Q: Which surface of the target does this binder cover?

A: The target is Ferredoxin V protein from Pseudomonadota. The binder, an 85-residue minibinder, covers a mostly helical surface where leucines, threonines and a phenylalanine lie among glutamates and lysines, with a loop alongside. All structures and effects described here come from a predictive model, not from measurement, and real binding may differ.

Q: Here is the target sequence: MPNITFSSPKMKKDLTVYAAAGDRKTILGVAQDHQVAIDCECQKGECGSCTVEVIHIGNKPPMGVHVTEKEKLTLLTSGKLKLKDFEELELLDLAPRYRLACQYMLLDEDIVVKF

And here is the starting binder: SERARRRIERYARLFLERLVERGMSPEEMERTVLENEFFQELLRELGGPETVTLRFRDKDGRKRRLIARFVEENGEVRWYVTIQN

Predicted structure:
């Protein structure tokens, strides 16, 4: 079952919700549906206010996930991704640990979203 | 490498385009890039002691060039940046 667990120091306790990929929702969209307060200013992937850490349950890194150059730039400018780390991720064809919640389209996977 | 350089140049141009989308004037952009540590890192990777030129379109759609040159003084690097037609 694709579960998303939201965790933040701003929350009294973690919240786990069911979220299917078929609804074409983002992590941010699911958070908003469940009253989880992830910062969002632009929703265009440019401001970086919605940056979250995504942890995949089951120890499978997401293979073949494409992160746009705009999102990568935003993650670099926010300081969450360094140029050196970016080079390593591209070499290994891996998604970064940090993502923009407004740009992360749901997959049928179990994740923890930390913010 | 040539591939890495092209990627860094692309990020530098995207950064400038983002400032334009935010409505910045050329003067605001000049100040912003000089104060931004990430952009300074991109310039360093692109140019070293040479002049770096980055082409972009301003908010009015006019073609502009950001010209960056650094000068080494007492082991400290300073960037001089100007935006022109």
């Amino acid at each position: 079952m694709p579960n998303i667990t939201f965790s933040s120091p701003k929350m009294k306790k973690d919240l786990t919700v069911y979220a299917a990929a078929g609804d074409r929702k983002t992590i941010l969209g699911v958070a908003q549906d469940h009253q989880v307060a992830i910062d969002c200013e632009c929703q265009k992937g440019e401001c970086g206010s919605c940056t979250v850490e995504v942890i995949h349950i089951g120890n499978k890194p997401p293979m073949g996930v494409h992160v746009t150059e705009k999102e990568k730039l935003t993650l670099l400018t926010s300081g969450k991704l360094k140029l050196k780390d970016f080079e390593e991720l591209e070499l290994l064809d891996l998604a970064p640990r940090y993502r923009l919640a407004c740009q992360y389209m749901l997959l049928d996977e179990d994740i923890v979203v930390k913010f | 490498s040539e591939r890495a350089r092209r990627r860094i140049e692309r990020y530098a141009r995207l950064f400038l385009e983002r400032l334009v989308e935010r409505g910045m004037s050329p003067e605001e952009m000049e100040r912003t890039v000089l104060e931004n540590e990430f952009f300074q890192e991109l310039l360093r990777e692109l140019g070293g002691p040479e002049t770096v030129t980055l082409r972009f379109r301003d908010k009015d759609g006019r073609k502009r060039r950001l010209i960056a040159r650094f000068v080494e003084e007492n082991g400290e690097v300073r960037w001089y940046v100007t935006i022109q037609n």

What does the swap Y11->R do to this binder?

A: It is expected to hurt. In the starting design, Y11 on the binder's first helix lies against target E69, K72 and L76 and hydrogen bonds to E69. With arginine, the binder cannot be placed reliably on the target. A positive charge might seem to suit E69, but it probably cannot replace the broad packing surface of a ring.

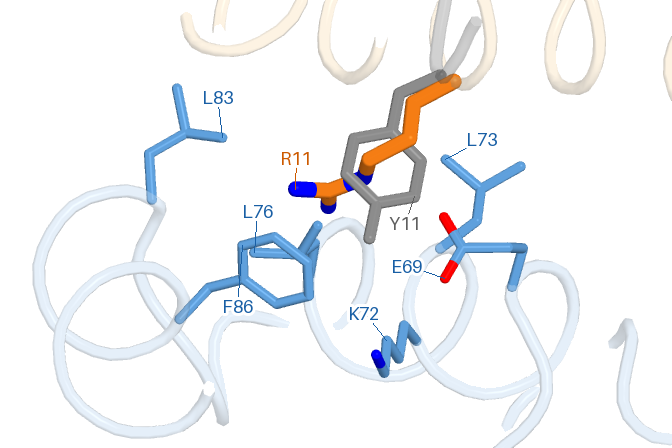
Y11->R is overlaid on the starting pose near target E69, K72 and L76, with the old side chain gray, the new one orange and target residues blue. In every panel, a dashed line is a polar contact in that particular model; the text counts only contacts that most of the models share.

Q: How does L14->Y compare with the start?

A: The predicted effect is negative. Binder L14, a turn further along the same helix, rests against target E69. The tyrosine design has no dependable binding arrangement, so its contacts are unknown. The larger side chain may fit poorly where leucine sits.

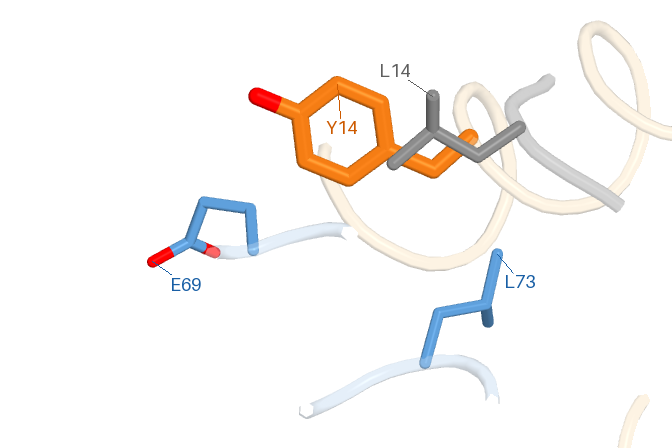
L14->Y is shown beside target E69 and L73.

Q: What about R18->N?

A: That swap is predicted to be harmful. From the first helix, binder R18 touches target E46 and L73 and hydrogen bonds to T74 and the backbone of K70. With asparagine, the binder's position becomes uncertain. Asparagine can form hydrogen bonds too, but it is probably too short to reach these partners.

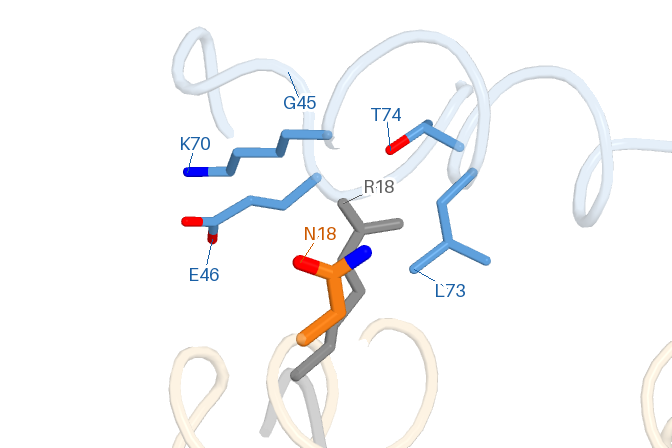
R18->N appears with target E46, K70, L73 and T74.

Q: And R7->L?

A: The predicted effect is strongly positive, and this becomes the best design so far. Binder R7, early in the first helix, forms salt bridges with target E87 and E90, whereas leucine packs against F86 and E90. Nonpolar contact seems to be worth more here than salt bridges, which often contribute little when exposed to water.

Other contacts shift as well. Binder R10 gains packing against target E69, while binder Y11 loses its hydrogen bond to that residue. Binder E45 now touches target L83, but also comes near the like charge of target E87.

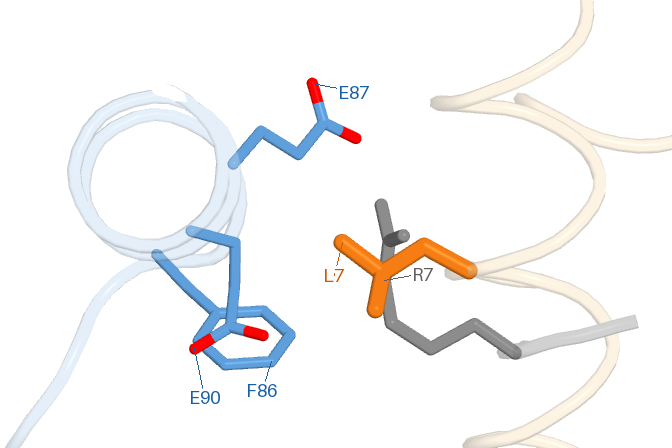
R7->L is drawn with target F86, E87 and E90.

Q: With L7 carried forward, what does E41->F do?

A: It is expected to hurt badly. E41, on the binder's third helix, only grazes target L83. A phenylalanine next to a leucine sounds reasonable, yet the design yields no trustworthy pose. So faint an original contact does not explain so large a loss.

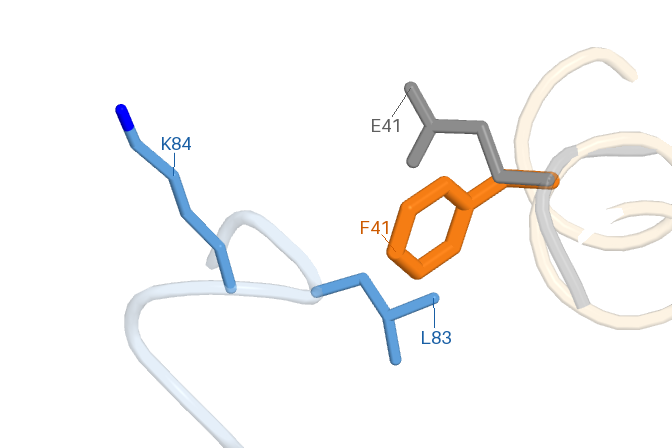
E41->F is overlaid on the earlier design's pose near target L83 and K84.

Q: How does F15->V fare?

A: It is predicted to be very harmful compared with the best design so far. Binder F15, in the first helix, leans on target T77, and with valine the complex is no longer predicted with confidence. Valine is shorter and less suited to helices, so both lost reach and a less stable helix could contribute.

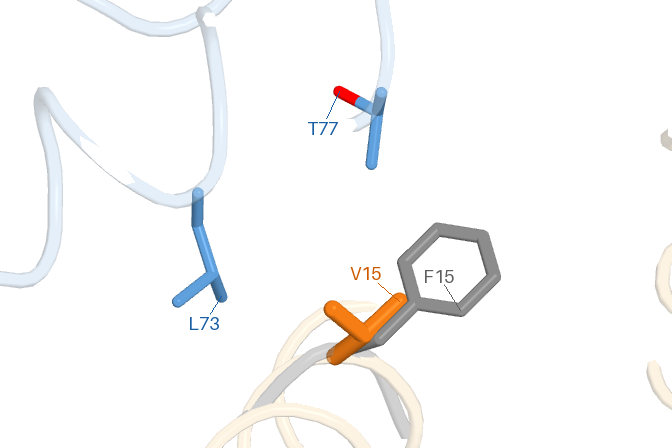
F15->V is shown next to target L73 and T77.

Q: What does Y11->R do now that L7 is present?

A: Its predicted effect is strongly negative. In the best design so far, binder Y11 nestles among target E69, K72, L73, L76 and F86, and arginine again leaves the binder without a reliable placement. Since this tyrosine already lacks its hydrogen bond to E69, its value probably lies in the packing of the ring.

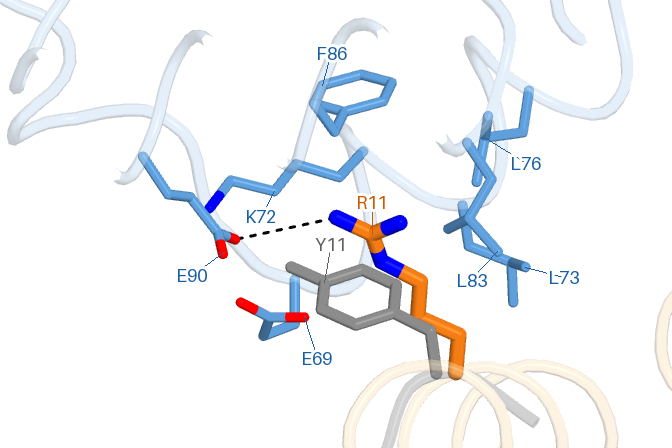
Y11->R appears among target E69, K72, L73, L76 and F86.

Q: What happens with L14->N?

A: This is expected to hurt a great deal. Binder L14 packs against target E69, while the asparagine design has no clear docking position. Asparagine is close to leucine in size but polar, and a poorer helix former. Taken with the tyrosine design, this suggests that the position suits a medium-sized nonpolar side chain.

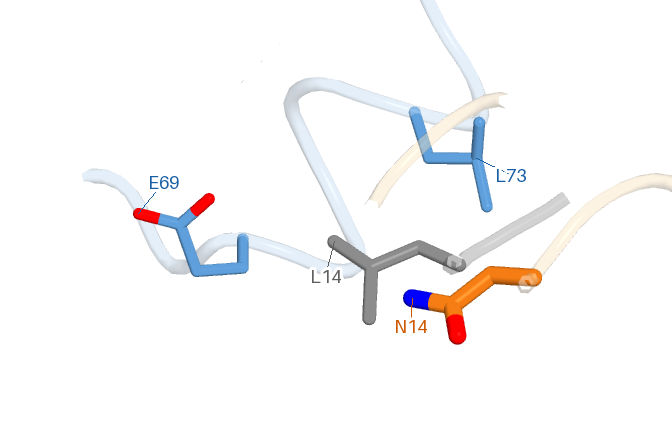
L14->N is drawn beside target E69 and L73.

Q: And I8->R?

A: This swap is expected to help, and the design becomes the best so far. Binder I8, on the first helix, rests against target E87, and arginine turns that contact into a salt bridge, plausibly a better match for an acidic neighbor. Binder N36 also gains a hydrogen bond to the backbone of target T77. Meanwhile binder E45 loses its contact with target L83 but is no longer close to target E87, which may ease repulsion.

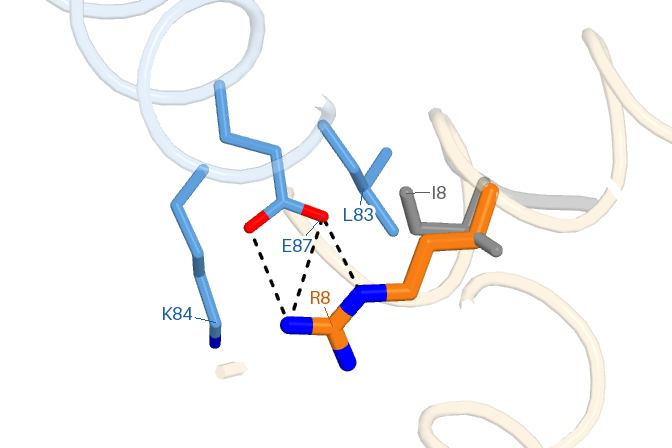
I8->R is shown with target L83, K84 and E87.

Q: Keeping both L7 and R8, what is the effect of R18->W?

A: It is predicted to be harmful. Tryptophan retains the arginine's contact with target L73, but gives up the packing on E46 and the hydrogen bonds to T74 and the K70 backbone. Binder F15 gains contact with target L73, while binder R10 stops packing on target E69 and binder R22 loses its hydrogen bond to the target E46 backbone. Added bulk apparently does not repay the lost polar contacts.

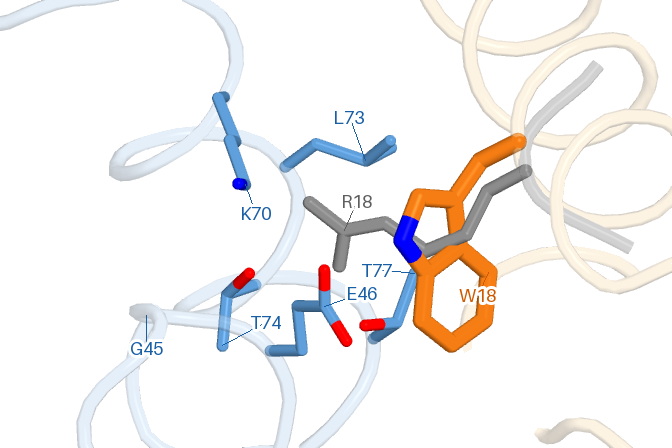
R18->W appears near target E46, K70, L73 and T74.

Q: How about R18->K?

A: The predicted effect is negative. Lysine keeps the positive charge, still touches target L73 and forms a hydrogen bond to the E46 backbone, but the bonds to K70 and T74 are gone. Charge alone therefore seems insufficient. Arginine's branched tip can engage separate partners in a way that lysine's single amine may not manage here.

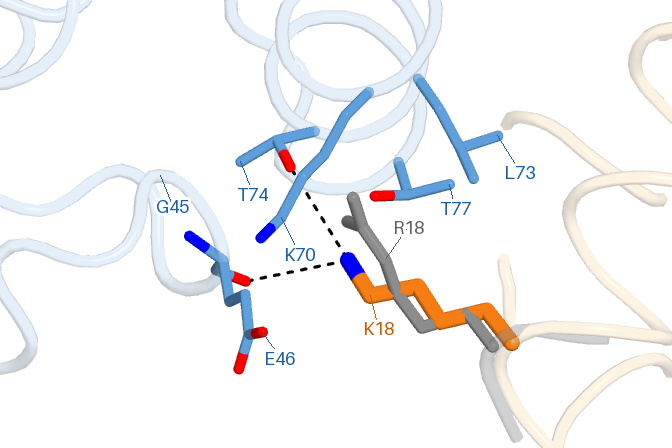
R18->K is drawn with target E46, K70, L73 and T74.

Q: What does Y11->D do?

A: It is predicted to be very harmful. Binder Y11 spans target E69, K72, L73, L76 and F86, and with aspartate no convincing complex emerges. A short acidic side chain would likely leave the nonpolar residues uncovered and put a like charge near E69. Neither charge tried at this position stands in for the ring.

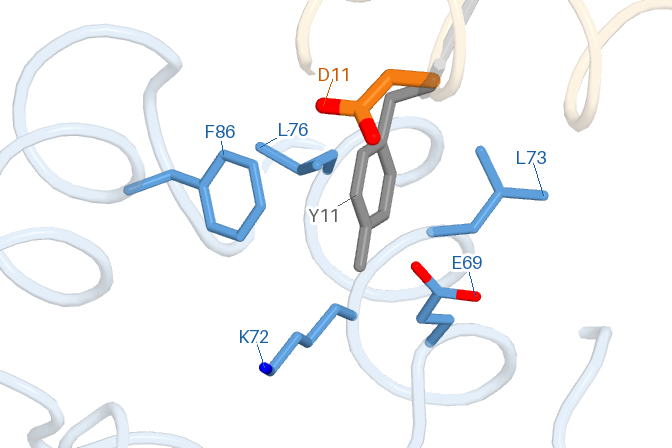
Y11->D is overlaid on the earlier design's pose among target E69, K72, L73, L76 and F86.

Q: And R18->F?

A: That is expected to hurt severely. Of the arginine's target partners, phenylalanine keeps only L73, and its ring cannot supply the hydrogen bonds to K70 and T74. Binder F15 picks up contact with target L73, while binder N36 loses its bond to the target T77 backbone. The missing polar contacts probably matter, though they do not fully explain why this design falls further than the tryptophan one.

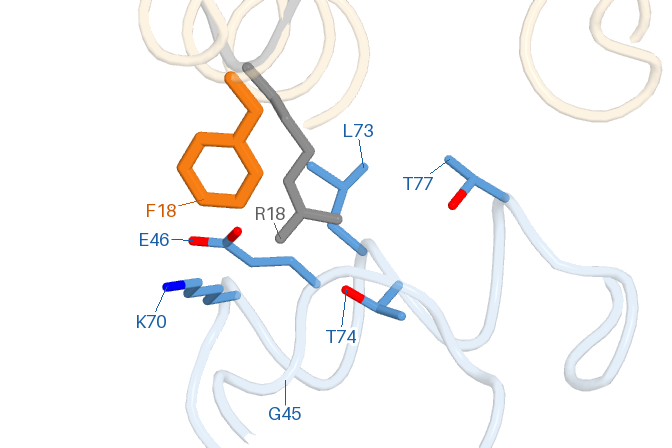
R18->F is shown beside target E46, K70, L73, T74 and T77.

Q: What comes of N36->S?

A: It is predicted to be harmless, with no real gain, so the best design so far keeps N36. This binder loop residue hydrogen bonds to the backbone of target T77, whereas serine makes no consistent contact. Binder R22 also loses its bond to the target E46 backbone, but binder F15 and F38 both gain packing on target L73. Either these changes offset one another or the lost bonds count for little.

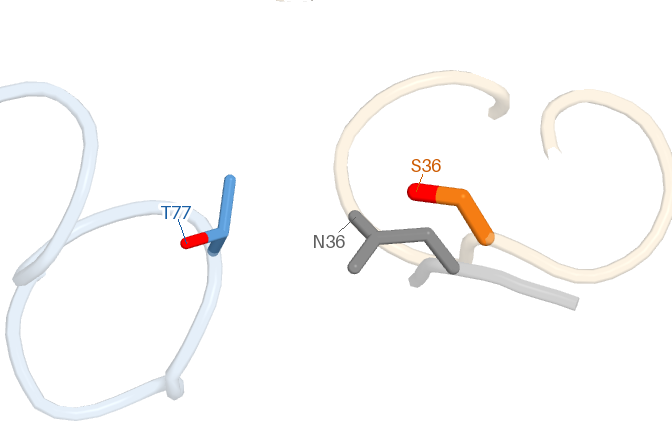
N36->S appears next to target T77.

Q: How does R18->M turn out?

A: Its predicted effect is negative. Methionine is long and flexible like arginine and still lies against target L73, but it loses the E46 contact and the hydrogen bonds to K70 and T74. Every replacement here with a reliable pose keeps L73 and loses those bonds, which suggests that they are what sets arginine apart.

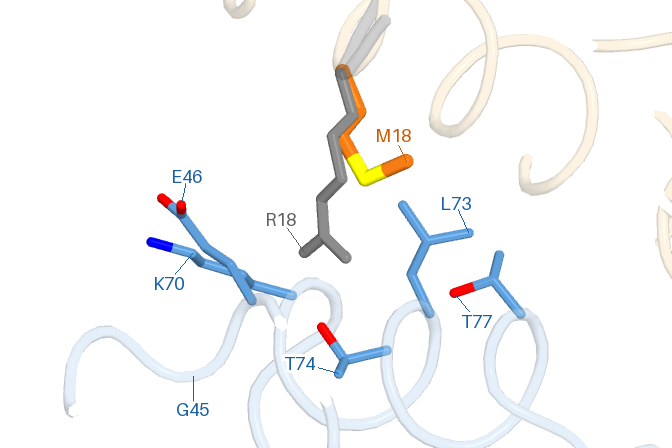
R18->M is drawn near target E46, K70, L73 and T74.

Q: What about R3->K?

A: The predicted effect is about neutral, and the swap is not kept. Binder R3, near the start of the first helix, touches target L91. Lysine instead hydrogen bonds to the backbone of target E90, and binder L7 loses a contact with target E87. The exchange appears to be roughly even.

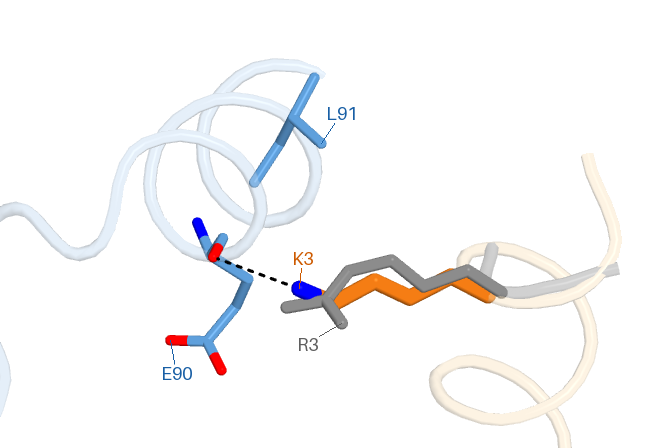
R3->K is shown with target E90 and L91.

Q: And R3->F?

A: It is expected neither to help nor to hurt, so R3 stays. Phenylalanine preserves the contact with target L91 and adds packing against E90. Since charged and aromatic side chains fare about equally, this position probably contributes little to the interface.

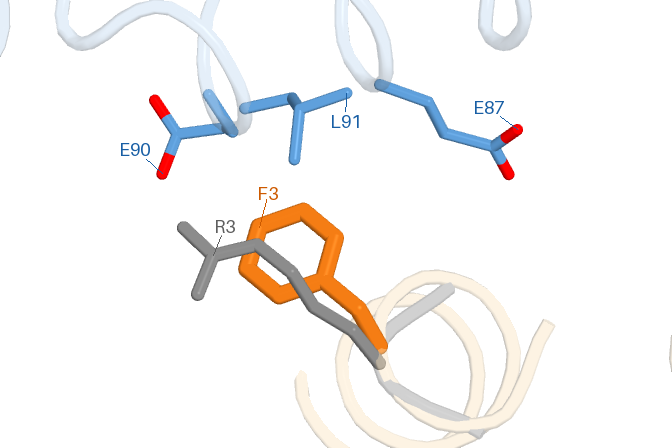
R3->F appears beside target E87, E90 and L91.

Q: Which design ranks best overall?

A: The one carrying R7->L/I8->R. Its predicted interface is confident, and the predicted effect relative to the start is strongly positive. Its sequence is: SERARRLRERYARLFLERLVERGMSPEEMERTVLENEFFQELLRELGGPETVTLRFRDKDGRKRRLIARFVEENGEVRWYVTIQN

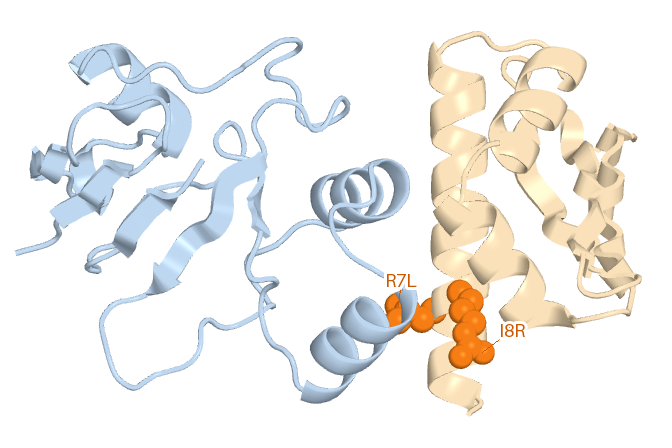
The whole complex is shown with the target pale blue, the binder pale orange and the side chains of R7->L/I8->R as orange spheres.

Q: What does this target want from a binder?

A: The predictions favor an interface carried by the binder's first helix. They prefer an aromatic Y11 against target L73, L76 and F86, a medium-sized nonpolar L14 against target E69 and L73, and a large F15 against target T77. At binder position 18 they favor arginine over every alternative tried, probably for its hydrogen bonds to target T74 and the K70 backbone.

Positive charge is favored selectively. Binder position 7 does better with leucine packing on target F86 than with arginine's salt bridges, while neighboring position 8 does better with arginine paired to target E87. Binder positions 3 and 36 tolerate the swaps tried.

On the binder, the predictions argue against a charged residue at 11, tyrosine or asparagine at 14, a shortening to valine at 15, phenylalanine at 41, and replacing R18 with something that mimics only its charge or its bulk.